# Fitting a helical minibinder to an HPr protein

The target, an HPr family phosphocarrier protein from Spirochaetota, posed a problem of mixed chemistry. Hydrophobic side chains on its helices sat right beside charged ones, and the neighboring loops presented aromatic rings, prolines, acids and backbone groups. A binder had to cover the greasy patches without stranding polar groups away from water.

Target sequence: MTKMVESMKVFREKTKIKNMNGFHVRPATQIAKEALTFKSLIYFYKNNENTPIDAKSSLDIIANYFAFDDEITIECKGEDAKDAILKIKELVEKEFDFPDAHPVPKF

Starting minibinder, 87 residues: SSQRERQIAAVEAEIQVLLKLYDKLGKQKYRYQQAAIIAREEIRERPTGEDLAYLRELNRNIRSYDRQIDPVYKRLVVLIAKLKRLQ

This is the structural model for those sequences.
């Protein structure tokens, strides 16, 4: 029973988005790529909303407009759900840069 | 159907074009945002008029890129919804 329940284990954590431009194209792609490494189902919920947003779909993330400092819930369901939620929460709480972008020169 | 498959391919192609445009505009906006962060960190306790004018100009550029990004984003949302309906 415990192993069957563990394969359907659900972990939920509230967090805040730290990317200053929200989950635009680049952060959405990175989140989806990382989420795809896990077998668990991984969902985002906007604050006080019940619509699951698939964290494995960069297009779903983009379409749902996740902004800086928004409070969201991460939900992971499956055998590796504990590892998944820890990793995805860590990623949500990071600022993503354009690694090849430099500040405009002082004018 | 073959027609539906062609519609999906066309929508996917436009999404890819807009994702690239969003990324290009987003990168330019980010460069101004980083410059603004640096400028704010370098300001002493009492910023000069020149300091404030520079920050104002950086913020003006950020807003200009946001104005270009907004319609690209809105179009992306429409196309993504259309793609989901076709699938």

Nothing was measured at the bench, and all structures and effects on binding here are a model's predictions. Each candidate was made from, and compared with, the best design so far, called the template. Mutations always refer to the binder.

## Helix 1 and the target's H24–R26 stretch

The first candidate was Y22Q/D23Q. On binder helix 1, Y22 lay against the target's H24 and V25, while D23 formed a salt bridge with its R26. The calculation strongly disfavored the pair, and no reliable bound arrangement emerged. Losing the ring, the charge or both could have been responsible.

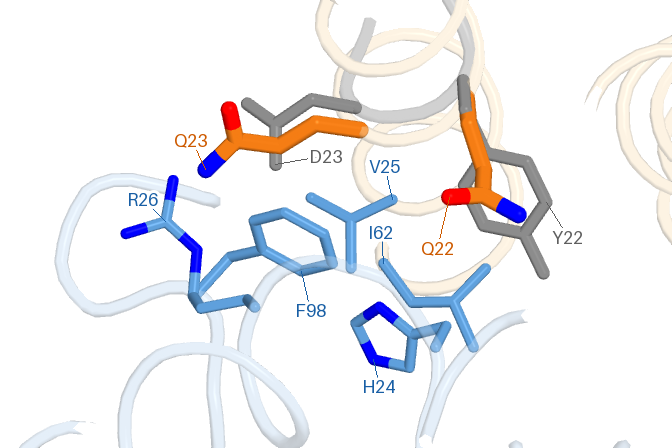
Y22Q/D23Q is overlaid on the template's pose, with old side chains in gray, new ones in orange and the target's H24, V25, R26, I62 and F98 in blue. Here and below, any dashes link polar atoms that lie close in one sampled model; the discussion ignores those that don't recur across predictions.

Y22Q/N59E replaced the same tyrosine along with a helix 2 asparagine that had no lasting contact with the target. This combination was computed to be favorable and became the template. Q22 still rested on the target's H24 and V25 and added a hydrogen bond to the V25 backbone, while E59 found no steady partner. The new bond is a plausible explanation, though neither mutation was tested alone.

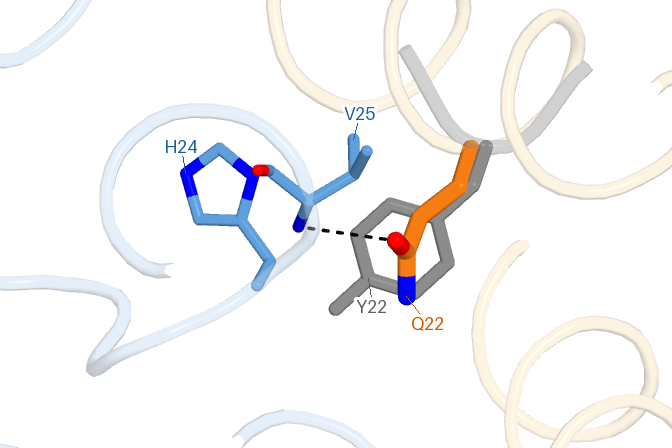
Y22Q is shown beside the target's H24 and V25.

In D23Q/Y32F, the outgoing aspartate had paired with the target's R26 and touched its V25 and F98, and the tyrosine had leaned on its V104. The result was computed to be strongly unfavorable. F32 kept its contact, but Q23 only grazed F98. Binder Q22 also lost its backbone hydrogen bond, and binder L58 left the target's F107. D23Q had now appeared in two poor candidates, which suggested, without proving, that the salt bridge mattered.

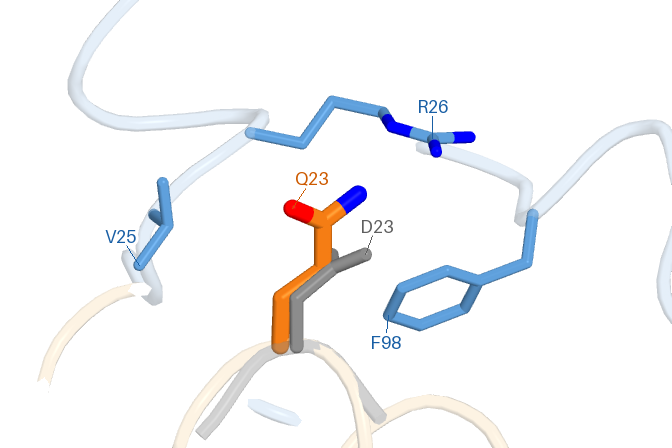
D23Q appears with the target's V25, R26 and F98.

## Along the target's loops and tail

Q33S/A35M changed two positions further along helix 1. Q33 had touched the target's M20 and hydrogen-bonded to its N21, and A35 had just brushed its P103 and V104. The candidate was heavily disfavored by the calculation, which could not place it with confidence. Serine may have been too short to reach N21, or methionine too bulky beside the target's tail.

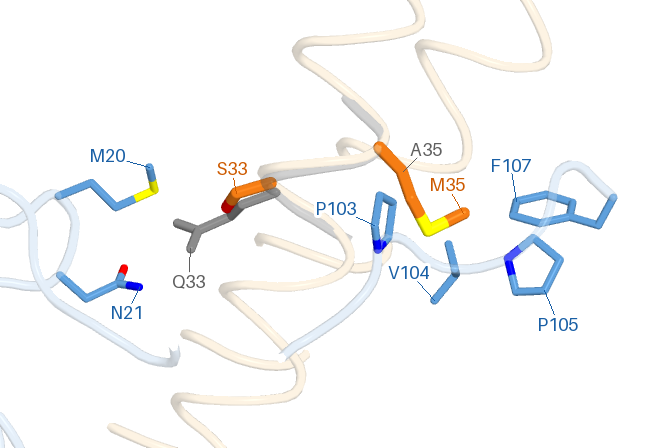
Q33S/A35M is superimposed on the template's pose, near the target's M20, N21, P103 and V104.

Y54F removed only the hydroxyl from a helix 2 tyrosine that lay against the target's K106 and F107. The change was computed to be highly unfavorable, leaving no dependable model of the complex. That implied a role for the hydroxyl, although the tyrosine's contacts did not reveal one.

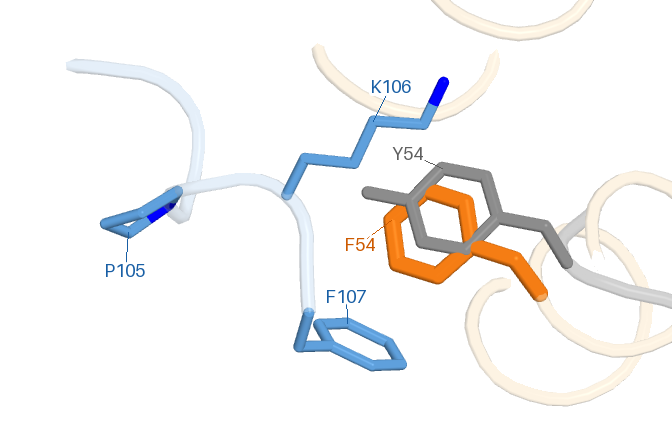
Y54F is placed in the template's pose alongside the target's P105, K106 and F107.

I15G/Y30D altered two helix 1 residues: an isoleucine that skimmed the target's L59 and a tyrosine that covered its D97, F98 and A101. The calculation strongly disfavored this candidate and settled on no clear binding mode. Glycine tends to destabilize helices, and aspartate would have replaced a broad ring with a negative charge near the target's D97. Either might have done the damage.

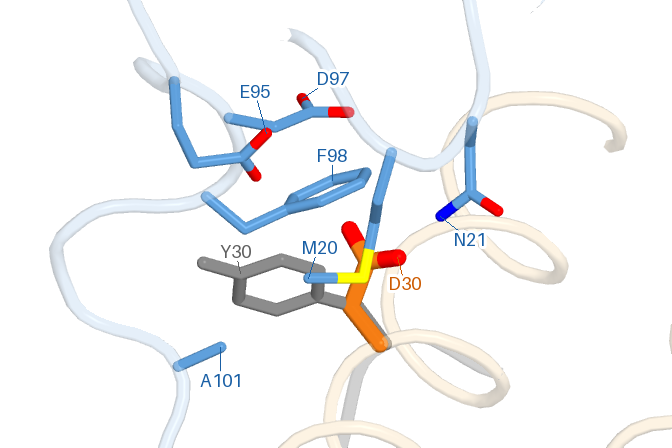
Y30D is overlaid on the template's pose, among target residues including D97, F98 and A101.

## Binder position 27 and the target's F98

K27R/Q33I exchanged a lysine resting on the target's F98 and A101, together with the glutamine that met its M20 and N21. The pair was computed to be unfavorable. R27 kept the packing and formed a salt bridge with the target's D100, but also came close to its positively charged R26. I33 held on to M20 without the hydrogen bond to N21. Repulsion or the missing bond may have outweighed the gains, which included packing by binder K29 and V77 on the target's N21 and Y65, respectively.

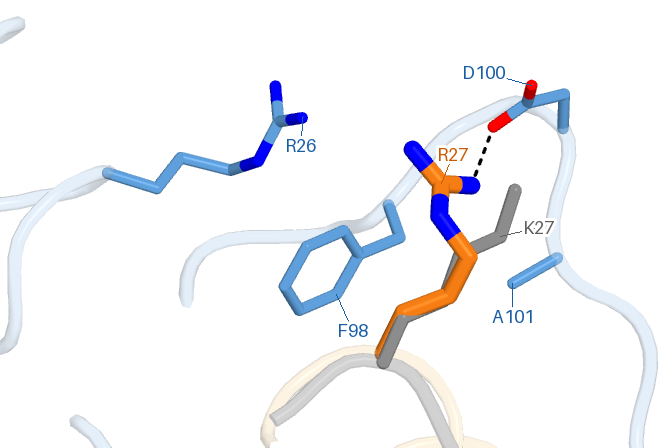
K27R is drawn with the target's R26, F98, D100 and A101.

K27E reversed the charge of that same lysine beside the target's F98 and A101. The calculation favored it, and it was carried forward. Glutamate touched the same residues and made no salt bridge, so direct contacts did not explain the gain. A negative charge may simply have been more comfortable near the target's R26.

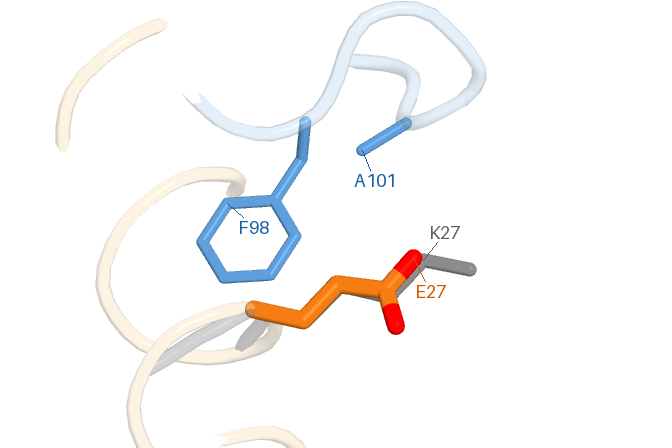
K27E is seen next to the target's F98 and A101.

E27D kept the charge but shortened the side chain lying on the target's F98 and A101 by one methylene. It was disfavored by the calculation. D27 formed a salt bridge with the target's R26 and gave up the packing, while binder Y30 traded the target's A101 for its N21 and H24. Reaching the hydrophobic patch appeared to be worth more here than an added ion pair.

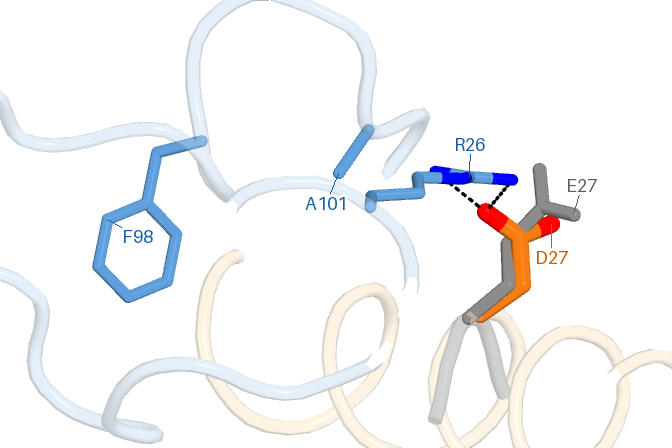
A close-up shows E27D with the target's R26, F98 and A101.

E27Q/A35I neutralized the glutamate on that patch and enlarged the alanine at the edge of the target's P103 and V104. The computed effect was strongly unfavorable. The binder shifted, with Q27 now against the target's R26 and I35 making no stable contact. Binder Y30 lost the target's A101, and binder R31 lost its hold on the target's H102. Either the missing charge or the branched side chain could have caused the move.

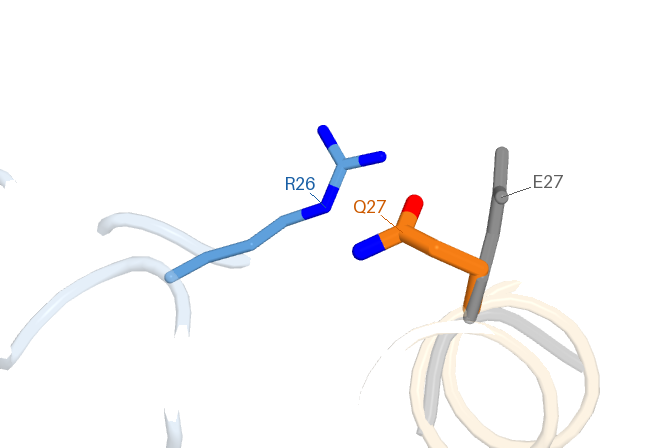
E27Q is shown by the target's R26, with the template binder superimposed on the candidate's pose.

## The target's tail, from D97 to F107

Y54V put a small branched residue in place of the tyrosine against the target's K106 and F107. The calculation disfavored it by a wide margin and gave no trustworthy placement. Since neither phenylalanine nor valine could stand in, the position seemed to need more than hydrophobicity, perhaps the complete phenol group.

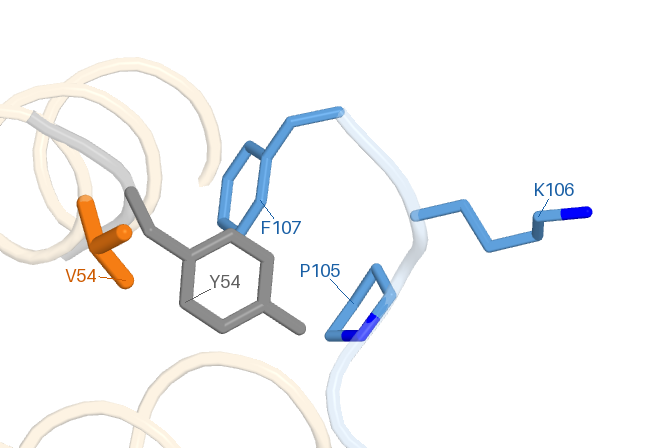
Y54V appears with the target's P105, K106 and F107.

A35F placed a ring where alanine had lightly touched the target's P103 and V104. This was computed to be unfavorable. F35 gained no lasting contact, binder E27 lost the target's A101, and binder R31 lost both its packing on the target's H102 and its backbone hydrogen bond with V104. Bulk probably pushed the tail away, a reading consistent with the methionine and isoleucine candidates.

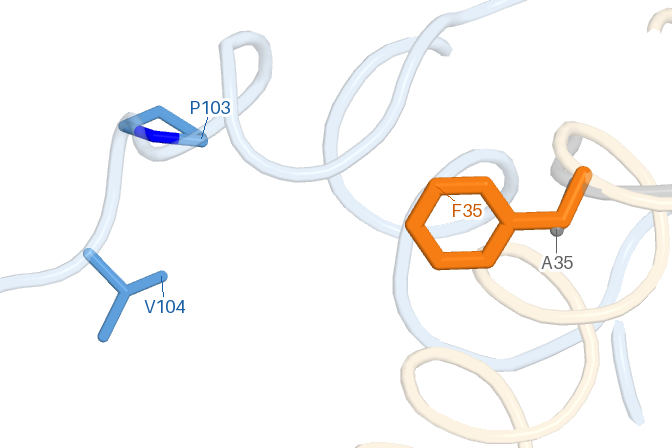
A35F is drawn with the target's P103 and V104.

D23W/Y30V replaced the aspartate at the target's V25 and R26 and the tyrosine that spanned its M20, D97, F98 and A101. The pair was strongly disfavored by the calculation, with no convincing complex. Tryptophan could not supply the salt bridge, and valine was unlikely to cover as much surface as the ring, but their effects could not be separated.

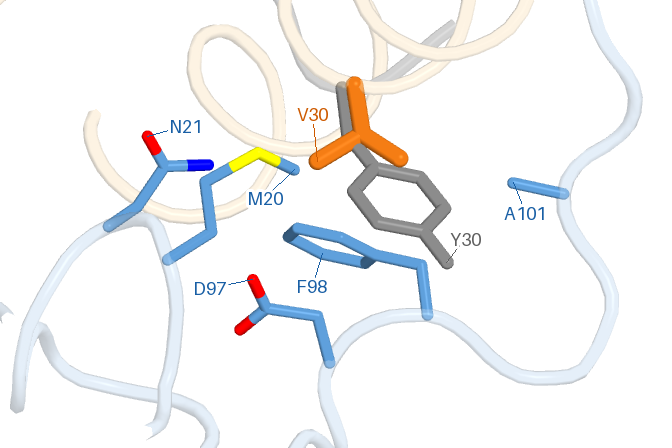
Y30V is placed in the template's pose with the target's M20, N21, D97, F98 and A101.

## The binder's periphery and the target's helical face

A10E added a charge early in helix 1, where alanine had no regular contact with the target. The calculation was essentially indifferent, and the template kept its alanine. Glutamate did not engage the target either, which probably explains why so little changed.

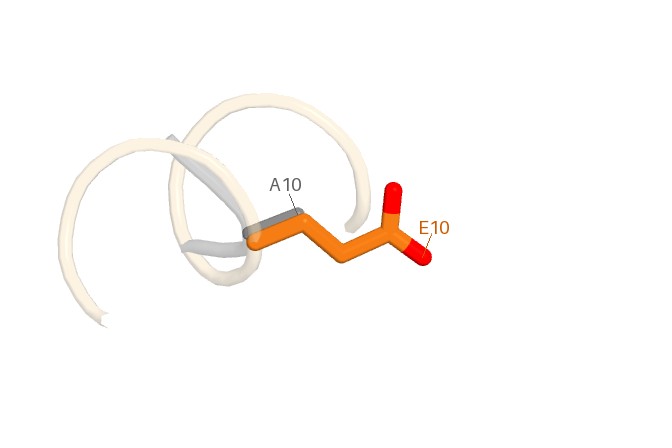
A10E is shown in close-up, with no target residue near enough to draw.

L19F enlarged a helix 1 leucine that sat on the target's V25. The mutation was computed to be unfavorable. F19 kept V25 and also reached the target's L59 and I62, while binder D23 exchanged the target's V25 for its F98. Touching more residues did not help, perhaps because the ring disturbed the neighboring fit.

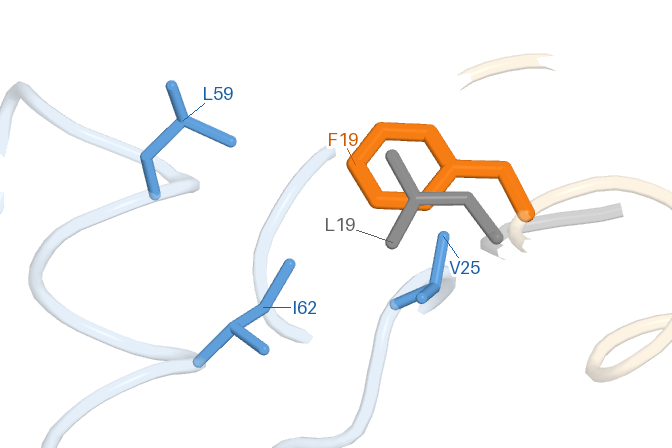
L19F is seen beside the target's V25, L59 and I62.

G26Y/Y73H involved both helices. Binder G26 had hardly reached the target's F98, while binder Y73 lay on its I62 and Y65 and hydrogen-bonded to the Y65 backbone. Favored by the calculation, this candidate became the template. Y26 spread across the target's N21, H24 and F98, and binder K29 gained packing on N21. H73 stayed against Y65 and hydrogen-bonded to the I62 backbone. Filling the space over the glycine is an appealing explanation, but the histidine may also have contributed.

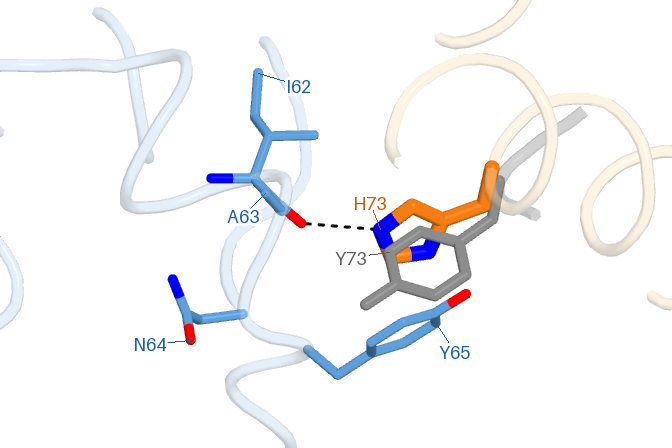
Y73H appears alongside the target's I62, A63, N64 and Y65.

D23V/I80D removed the acid at the target's V25 and R26 and introduced one on helix 2, where isoleucine covered the target's L59 and A63. The outcome was computed to be strongly unfavorable. V23 retained V25 without the salt bridge, and D80 kept its neighbors but sat near the target's D60. Binder Q22 also lost the target's H24, while binder I15 gained its L59. A lost attraction and a new repulsion were both likely costs.

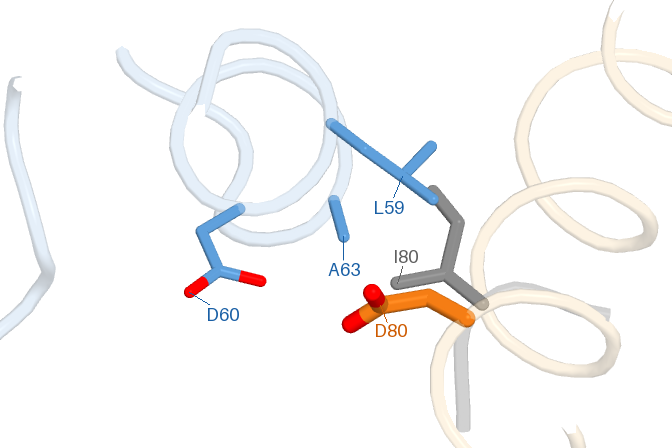
A close-up shows I80D with the target's L59, D60 and A63.

## What this target wants from a binder

The best design carried Y22Q/G26Y/K27E/N59E/Y73H. It was computed to be far more favorable than the start, with a confidently predicted interface.

Final sequence: SSQRERQIAAVEAEIQVLLKLQDKLYEQKYRYQQAAIIAREEIRERPTGEDLAYLRELERNIRSYDRQIDPVHKRLVVLIAKLKRLQ

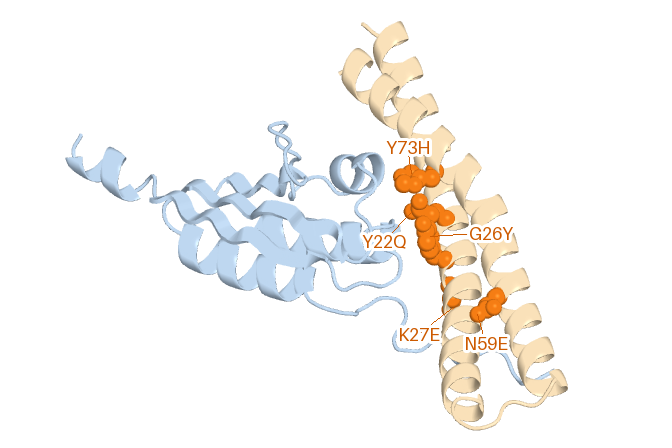
The whole final complex is shown with the target in pale blue, the binder in pale orange and side chains that differ from the start as orange spheres.

On binder helix 1, the predictions favored leucine over phenylalanine at 19, against the target's V25, and an aspartate at 23 to pair with its R26. Every candidate lacking that acid fared far worse, although each carried a second mutation. Position 27 did best with glutamate, which combined a negative charge with enough length to reach the target's F98. Glutamine at 22, tyrosine at 26 and, on helix 2, histidine at 73 supplied backbone hydrogen bonds or broad packing, though each was favored only as part of a pair.

Along the target's loops and tail, the predictions supported tyrosine at binder position 54 and a small residue at 35. Paired mutations argued less directly for keeping binder Y30 and Q33, as well as a hydrophobic I80 over the target's L59 and A63. Binder R31 held the tail's backbone and binder K84 paired with the target's D60, but neither was varied.

The calculations argued against bulk at binder position 35, against trading packing for a salt bridge at 27 and, more tentatively, against like charges beside the target's R26 or D60.